Target, a STAS/SEC14 domain-containing protein from Hymenobacter: MLRLLYHSPTLSIEADEYHGWLYANWRHVPGLPAVQGGCAAILDCLQQTGYCRILNDNRLVCSLWAEAAEWVGRTFMPQLDAAGVRHLAWINARSMYGRLSSSQAVAYTERPHTRLFDDYAEAVAWLRAAEGP

Starting antibody Fv, numbered sequentially along each chain: VH: DVQLQESGPSLVKPSQTLSLTCSVTGDVIKVNRLSWIRKFPGNRLEYMGYVDFDGETAYNPSLKSRISITRDTSKNQYYLDLNSVTTEDTATYYCANVHFQYWGQGTLVTVSA VL: DIVLTQSPATLSVTPGNSVSLSCRASQSVETLLHWYQQKSHESPRLLIKFANLLQSGIPSRFSGSGSGTDFTLSINSVETEDFGMYFCQQTSRKHQTFGGGTKLEIK

Computed backbone of the complex, before any changes:
């Protein structure tokens, strides 16, 4: 069902072969280099799978990464769009600081279609309703 | 891995429609978006357009009036139709996946009377 | 349309030496710039995506750098198998474009 594609101290990426999307589960994120490294891994996993939907889970993120938010929004989001990603369901960190960072990142771009959620089940339901390959 | 293969006529007369097929075998989900690219004599590459997994298309503005890219998901085939060809459409035609990591071998199409 | 200008048009090099190939965009493409190698009668081969992400199976002597409008493909210690055409491509716009190419040839 879930197949591990990538693992590091800050990020695991699994192919959800039942739903046909990537599940990216982030943990403590010490700064921009860790964000950039994880984002590069996501791009590589998209190449391995051909998936067009991502479930991005920040519930275990407990640090402020605001210095990376502009880079994520202005650089990584366009990279995802160019890689064929259509929908990104983004589960907020439980901390207020992580929520602010996510909101900032999403505000920089219209593509891919991105929605923030507090609840895992709601994120999954939204992503299931999106068409996939 | 996924494999892409172009097929179709090698010779087309001016004013006719050039029709090509890209057949996909292997891990077909990795295509996601199928692009057509052509290489003219003189080694210039031109992006022609794509069709996405949901049928959405985007075309090179210079070709928009003459090009159609379609797909048949039941056959894992993608199609390029280029109407009203001229000798300037002589090129090697390639199909490629969303990440441009898998390309077909290319098929040379000559437009000549 | 975003014009990609590659220079030089032809680069002659003795095997073992290192080279840099330039790609300049008419407008910022951020990091959405990719590099290909194409040998005679072959399909293009993806070398680098997103300016600097080396693709699986590509020798580590290849590297890419740049962002915005100025990009470089570097080849350390060129080998005889590296001769051929090199193209850059941008995907920052719906209409994607390629550079005119640099021919890498033996000196």
């Amino acid at each position: 069902m879930l197949r591990l594609l990538y693992h590091s101290p800050t990020l695991s990426i699994e192919a959800d072969e039942y739903h046909g999307w990537l599940y990216a589960n982030w943990r403590h994120v010490p700064g921009l280099p860790a964000v950039q490294g994880g984002c590069a891994a996501i791009l590589d996993c998209l190449q391995q799978t051909g998936y067009c939907r991502i479930l991005n889970d920040n519930r275990l993120v407990c640090s402020l990464w605001a210095e990376a938010a502009e880079w994520v929004g202005r650089t990584f989001m366009p990279q995802l769009d160019a890689a064929g990603v259509r929908h990104l369901a983004w589960i907020n960190a439980r901390s207020m600081y992580g929520r602010l960072s996510s909101s900032q990142a999403v505000a920089y771009t219209e593509r891919p279609h991105t929605r923030l959620f507090d609840d895992y089940a709601e994120a999954v339901a939204w992503l299931r309703a999106a068409e996939g390959p | 891995d996924v494999q892409l293969q172009e097929s179709g006529p090698s010779l087309v007369k001016p004013s006719q429609t050039l029709s090509l097929t890209c057949s996909v075998t292997g891990d077909v989900i990795k295509v996601n978006r199928l692009s057509w690219i052509r290489k003219f004599p003189g080694n210039r590459l031109e992006y022609m357009g794509y069709v996405d997994f949901d049928g959405e298309t985007a075309y090179n503005p210079s070709l928009k009036s003459r090009i159609s890219i379609t797909r048949d998901t039941s056959k894992n085939q993608y199609y390029l139709d280029l109407n009203s060809v001229t000798t300037e459409d002589t090129a090697t035609y390639y199909c490629a996946n969303v990440h441009f990591q898998y390309w077909g071998q290319g098929t040379l199409v000559t437009v000549s009377a | 349309d975003i014009v990609l200008t590659q220079s030089p048009a032809t680069l002659s090099v003795t095997p073992g030496n290192s080279v840099s190939l330039s790609c300049r965009a008419s407008q910022s493409v951020e990091t959405l710039l990719h590099w290909y190698q194409q040998k005679s009668h072959e399909s293009p081969r993806l070398l680098i995506k997103f300016a600097n992400l080396l693709q699986s199976g590509i020798p580590s002597r290849f590297s890419g750098s740049g962002s915005g409008t100025d990009f470089t493909l570097s080849i350390n210690s060129v080998e005889t198998e590296d001769f051929g055409m090199y193209f850059c491509q941008q995907t920052s716009r719906k209409h994607q474009t390629f550079g005119g190419g640099t021919k890498l040839e033996i000196k």

Nothing here is measured in a lab: every structure and every effect on binding is a computed prediction.

## Candidate 1

Is binding increased, decreased or unchanged by heavy K30→T + light F50→L? Sharply decreased, the prediction says.

In the starting design, which is the first reference, heavy K30 in CDR-H1 lies against target Q48 and hydrogen-bonds to its backbone. Light F50 in CDR-L2 rests on target L43 and Q79, both in helices. The smaller replacements may fall short of these partners, but the candidate has no reliable modelled placement, and either edit could be responsible. Neither is kept.

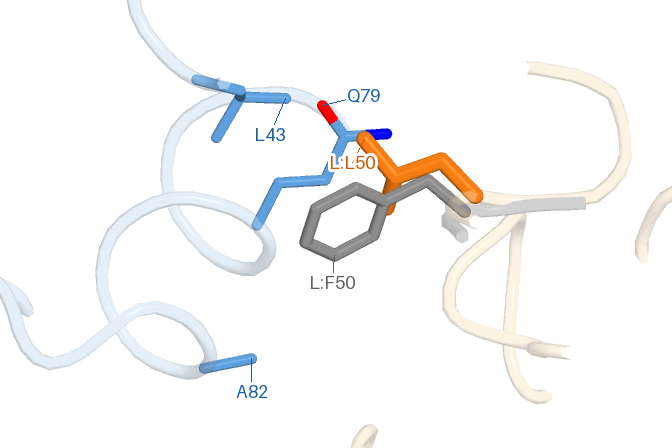
Light F50→L overlaid on the reference pose near target L43, Q79 and A82, with the old side chain gray, the new one orange and target residues blue. Each close-up shows one of several predicted models, with close polar atoms joined by dashes; only those that persist from model to model count as bonds in the text.

## Candidate 2

After heavy F53→Y + heavy D54→E, does the antibody bind more or less avidly? More avidly, by prediction.

Both positions are in CDR-H2. Tyrosine keeps the ring's contacts with target C52, R86, G132 and P133 and adds a hydrogen bond to the backbone of target E131. Glutamate remains near that residue's negative charge but, one carbon longer than aspartate, forms a salt bridge with target R86.

Elsewhere, heavy K30 meets target T49, heavy V98 meets target A83, and heavy N32 moves its hydrogen bond from the backbone of target G50 to that of G84. Either edit could supply the gain, and both enter the new reference.

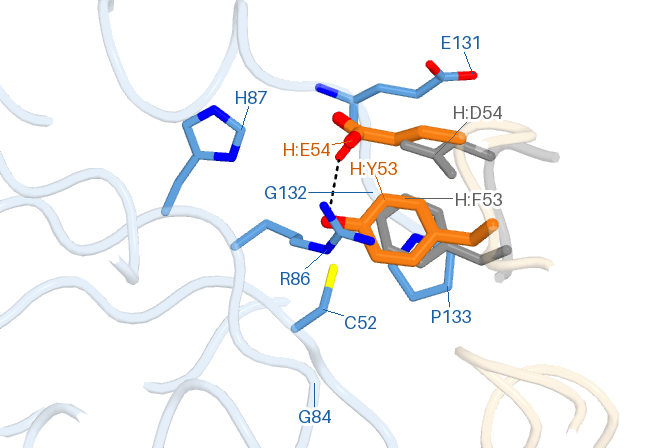
Heavy F53→Y + heavy D54→E beside target C52, R86, E131, G132 and P133.

## Candidate 3

Does heavy Y53→F + light F50→L make a better, worse or equivalent binder? A far worse one, as computed.

Heavy Y53 loses the hydroxyl suited to bonding with the backbone of target E131, while light F50 loses the ring that covers target L43, Q79 and A82. The new contacts cannot be trusted. Since the starting design docks with heavy F53, and light F50→L has now appeared in two large losses, suspicion leans toward the leucine. The reference stands.

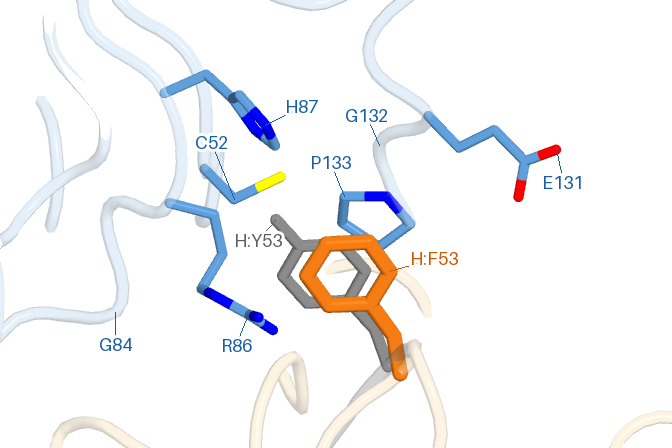
Heavy Y53→F beside target C52, R86, E131 and P133.

## Candidate 4

Would heavy N32→S + light F50→Q disrupt binding? Yes, predicted binding is severely disrupted.

Heavy N32 in CDR-H1 hydrogen-bonds to the backbone of target G84, which a shorter serine might not reach. Glutamine at light 50 offers a flexible polar chain where a flat ring meets the nonpolar target L43 and A82. Both explanations are inferences, as no dependable complex emerges, and both edits are dropped.

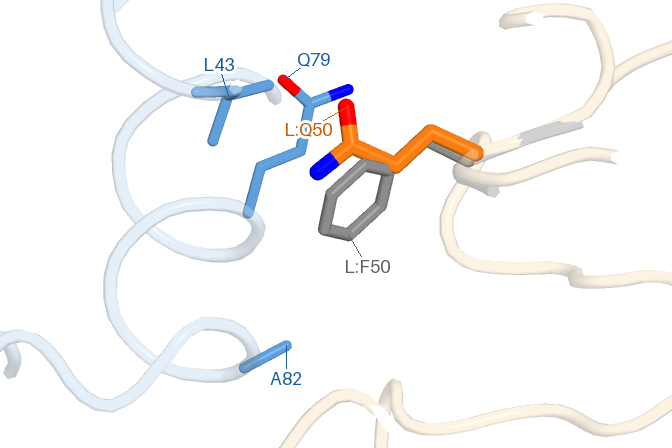
Light F50→Q overlaid on the reference pose near target L43, Q79 and A82.

## Candidate 5

What does heavy D52→Y do to affinity for the target? It greatly reduces the predicted affinity.

Heavy D52 in CDR-H2 forms a salt bridge with target R86. With tyrosine there, the antibody has no convincing placement. This edit comes alone, so the loss belongs to it, probably through the missing negative charge, the added bulk or both. Aspartate stays.

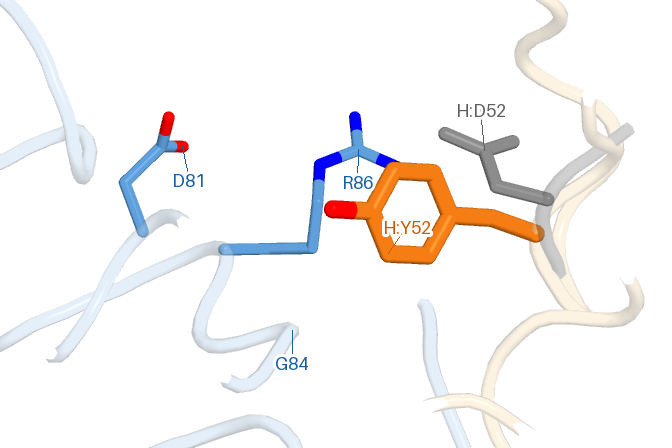
Heavy D52→Y beside target D81, G84 and R86.

## Candidate 6

Does heavy Y53→W + light E30→D increase binding, decrease it or leave it unchanged? Computed binding decreases steeply.

Heavy Y53 sits among target C52, R86, G132 and P133, where tryptophan's double ring may be too large. Light E30 in CDR-L1 only grazes target R74, so shortening it seems the milder change. The candidate's position is too uncertain to confirm this, and neither edit carries forward.

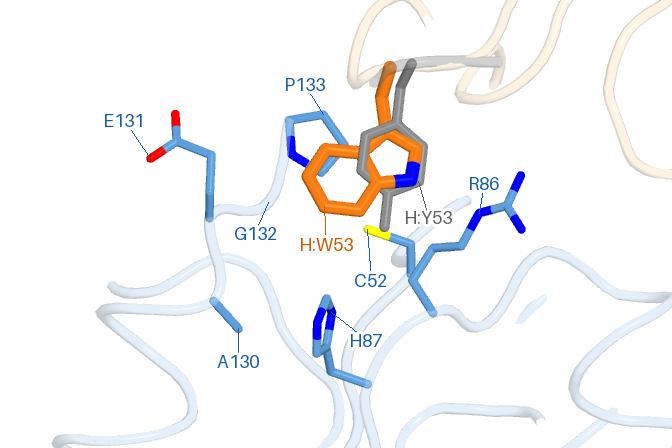
Heavy Y53→W beside target C52, R86, E131, G132 and P133.

## Candidate 7

With heavy I29→L + heavy N32→T, is the target bound more or less avidly? Much less avidly, the prediction suggests.

In CDR-H1, heavy I29 leans on target Y51 and P133, and heavy N32 bonds to the backbone of target G84. Leucine moves a branch outward, while threonine introduces one beside the main chain and gives up the amide. Such small shifts may spoil a close fit, though no reliable structure shows how. The reference is unchanged.

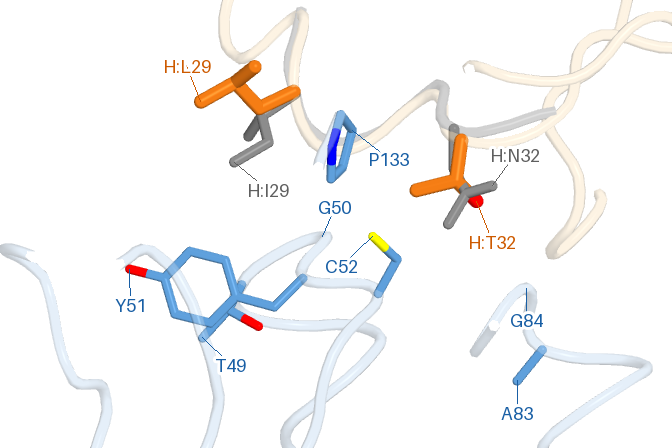
Heavy I29→L + heavy N32→T overlaid on the reference pose near target G50, Y51, G84 and P133.

## Candidate 8

How does heavy R33→Y + light T91→I rate: better, worse or equivalent? It is predicted to be a much worse binder.

Heavy R33 in CDR-H1 hydrogen-bonds to the backbone of target D81 and A82, near a helix end. Light T91 in CDR-L3 just brushes the same alanine. The edits remove a positive charge and bring more hydrophobic groups toward backbone oxygens, plausibly a poor match. The docking becomes uncertain, and both are discarded.

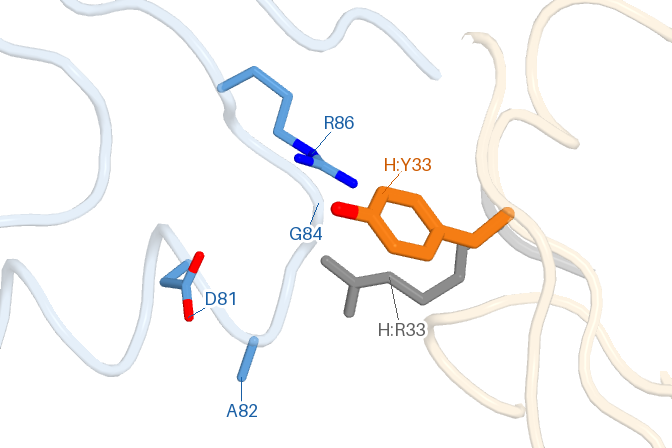
Heavy R33→Y overlaid on the reference pose near target D81, A82, G84 and R86.

## Candidate 9

Would heavy R33→E disturb binding? Yes, modelled binding is badly disrupted.

Heavy R33 lies near the similarly charged target R86, so reversing its charge might seem attractive. Yet glutamate cannot donate hydrogen bonds to the backbone of target D81 and A82, and a helix's C-terminal end generally prefers positive charge nearby. That may explain why no credible complex is found. Arginine is retained.

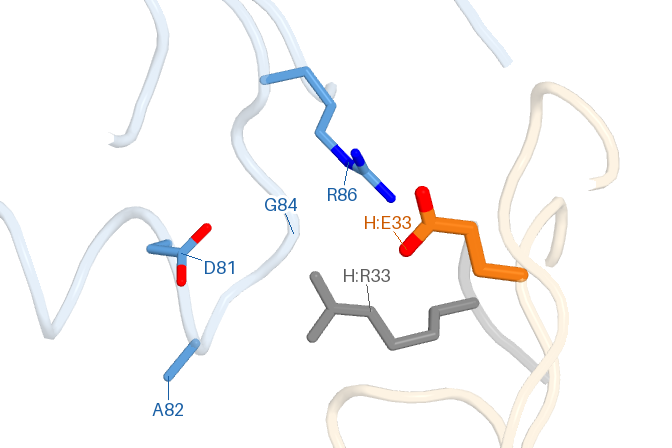
Heavy R33→E overlaid on the reference pose near target D81, A82, G84 and R86.

## Candidate 10

What happens to affinity with heavy Y53→F + heavy Q101→N? It is predicted to rise.

Phenylalanine gives up the hydrogen bond to target E131 but still nestles against target C52, R86, G132 and P133, so the hydroxyl appears dispensable. At heavy 101 in CDR-H3, glutamine and asparagine both merely skim target Q47. These contacts do not explain the gain, and neither edit can claim it alone. This candidate becomes the reference.

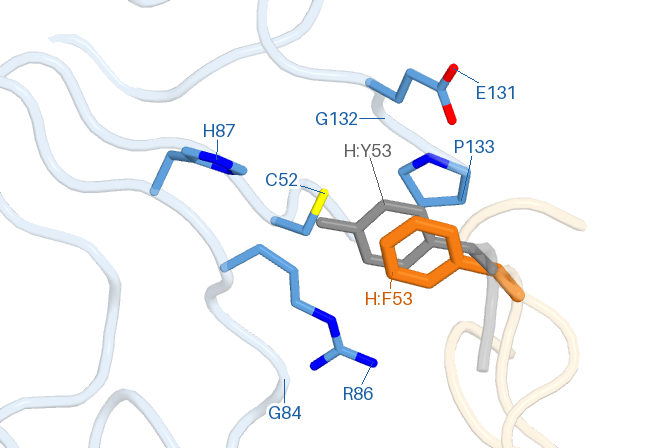
Heavy Y53→F beside target C52, R86, E131, G132 and P133.

## Candidate 11

Is binding increased, decreased or unchanged after heavy K30→W + heavy H99→K? Greatly decreased, as modelled.

Heavy K30 bonds to the backbone of target Q48 and runs along target T49 and G50. Heavy H99 in CDR-H3 fits against target L46, Q47 and A83. Tryptophan may crowd the first site, and lysine may put a charge into the partly nonpolar second. With no trustworthy arrangement to inspect, the cause stays open. Both edits are set aside.

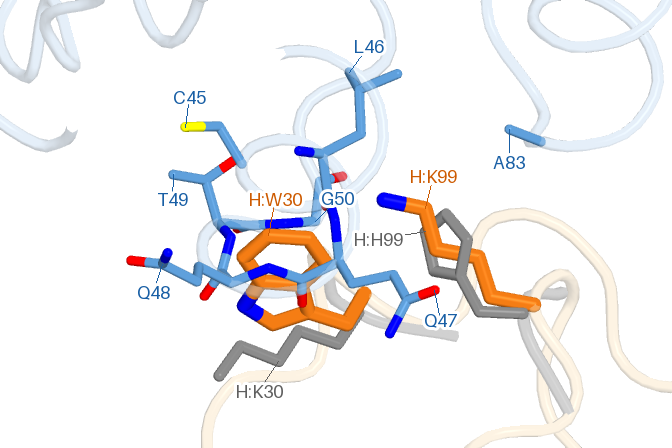
Heavy K30→W + heavy H99→K overlaid on the reference pose near target L46, Q47, Q48, T49 and A83.

## Candidate 12

After heavy N32→E + light L32→Y, does the antibody hold the target more or less avidly? Far less avidly, by prediction.

Heavy N32 bonds to the backbone of target G84, and glutamate lacks its side-chain hydrogen-bond donor. Light L32 in CDR-L1 sits against target P78 and Q79, a helical surface that may have little room for tyrosine. Either change could account for the unresolved docking, and the reference holds.

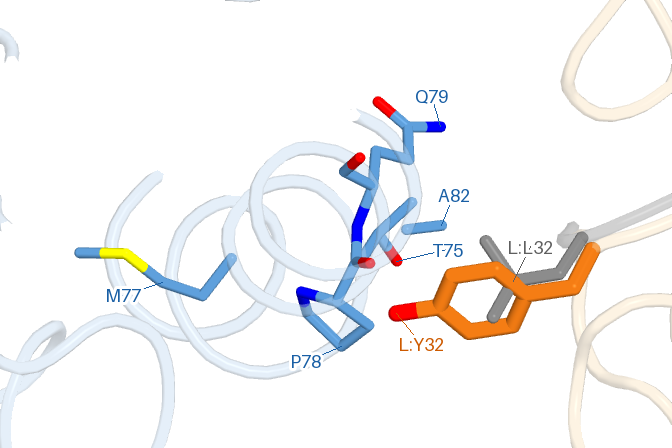
Light L32→Y overlaid on the reference pose near target T75, P78, Q79 and A82.

## Candidate 13

Is heavy I29→V + heavy F53→L a better, worse or equivalent binder? About equivalent, as computed.

Heavy I29 rests on target G50 and Y51, whereas the shorter valine scarcely reaches target T49 and G50. Leucine at heavy 53 keeps target C52 and R86 but lets go of G132 and P133. New packing of heavy N32 on target G84 and heavy E54 on target R86 may compensate. The smaller side chains seem tolerated together, but are not adopted.

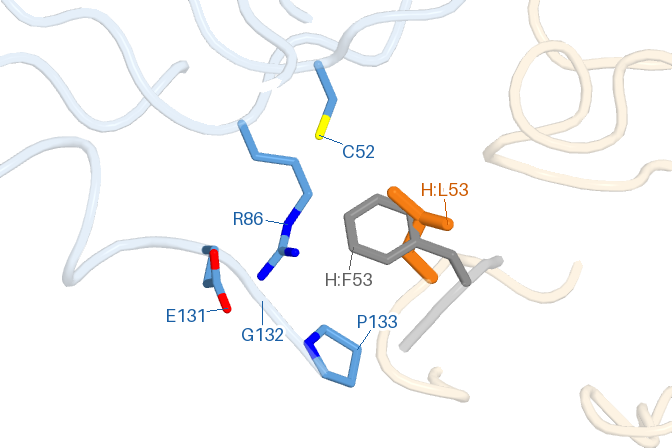
Heavy F53→L beside target C52, R86, G132 and P133.

## Candidate 14

Would light L32→F impair binding? Yes, predicted binding weakens, though the complex still forms.

Phenylalanine touches target P78 and Q79 just as leucine does, but light F50 loses its contact with target A82. The larger ring may therefore disturb neighbouring packing along this helix without finding a new partner. Leucine remains in the reference.

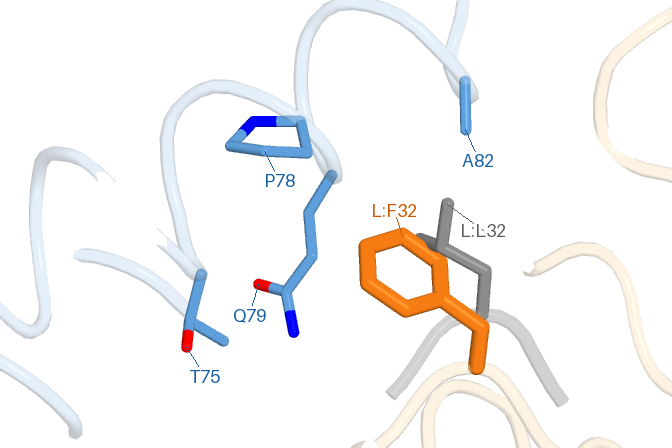
Light L32→F beside target T75, P78, Q79 and A82.

## Candidate 15

What does heavy N101→F + light F50→D do to affinity? It cuts the expected affinity drastically.

Heavy N101, at the fringe of target Q47, becomes a bulky ring. Light F50, spread over target L43, Q79 and A82, becomes a small acid ill suited to nonpolar packing. No clear binding geometry results, and neither edit is kept. Every replacement of light F50 accompanies a large loss, which suggests the ring matters, although each comes with another edit.

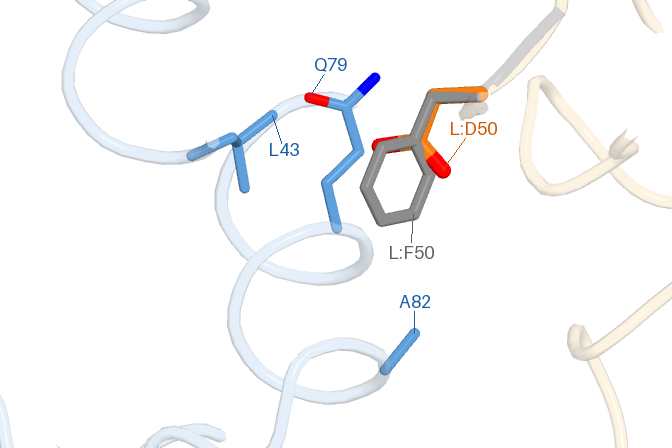
Light F50→D overlaid on the reference pose near target L43, Q79 and A82.

## Candidate 16

Does light T91→K leave binding increased, decreased or unchanged? Increased, according to the prediction.

Threonine hardly reaches target A82, while the longer lysine hydrogen-bonds to its backbone. Heavy R33 loses its bonds to target D81 and A82, so lysine seems to take over as the positive donor at this helix end. Farther away, light K49 in the framework gains a salt bridge with target D44 and a hydrogen bond to target Q47, against which heavy N101 now settles. The benefit may thus include a small repositioning of the antibody. The edit is kept.

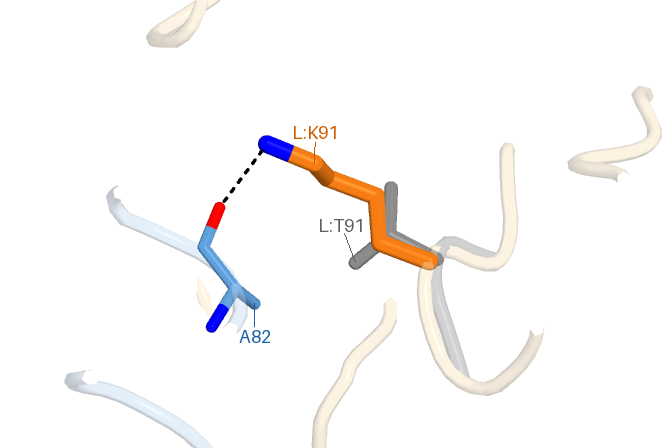
Light T91→K beside target A82.

## What the predictions favor

Candidate 16 is the best design overall, with predicted binding far better than the start. It carries heavy D54→E + heavy Q101→N + light T91→K, with heavy 53 back at phenylalanine.

Final sequence: VH: DVQLQESGPSLVKPSQTLSLTCSVTGDVIKVNRLSWIRKFPGNRLEYMGYVDFEGETAYNPSLKSRISITRDTSKNQYYLDLNSVTTEDTATYYCANVHFNYWGQGTLVTVSA VL: DIVLTQSPATLSVTPGNSVSLSCRASQSVETLLHWYQQKSHESPRLLIKFANLLQSGIPSRFSGSGSGTDFTLSINSVETEDFGMYFCQQKSRKHQTFGGGTKLEIK

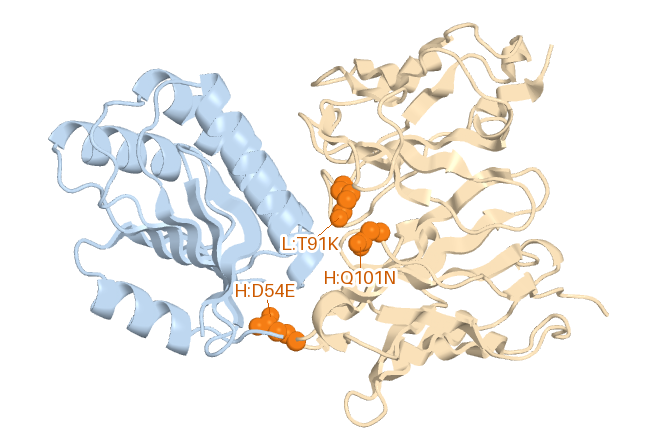
The final complex, with the target pale blue, the antibody pale orange and side chains that differ from the start as orange spheres.

Around target R86, the predictions favor acids at heavy 52 and 54, with aspartate at the first and probably the longer glutamate at the second. Between them, heavy 53 suits a medium-sized hydrophobic side chain: phenylalanine, tyrosine and leucine all appear workable. Near the backbone of target A82, they favor long, positive side chains, with lysine at light 91 and arginine retained at heavy 33.

Along the target's helices, the favored packing comes from an aromatic ring at light 50, a compact leucine at light 32 and histidine at heavy 99. Polar contacts complete the modelled interface: heavy K30 and N32 bond to the target's backbone, light T31 to target Q79, and light K49 and Q55 to target Q47, with light K49 also pairing with target D44.

Single edits argue against tyrosine at heavy 52, glutamate at heavy 33 and phenylalanine at light 32. Less certainly, because the evidence comes from paired edits, the predictions also discourage replacing light F50, heavy N32, heavy K30 or heavy H99, and enlarging heavy 53 to tryptophan.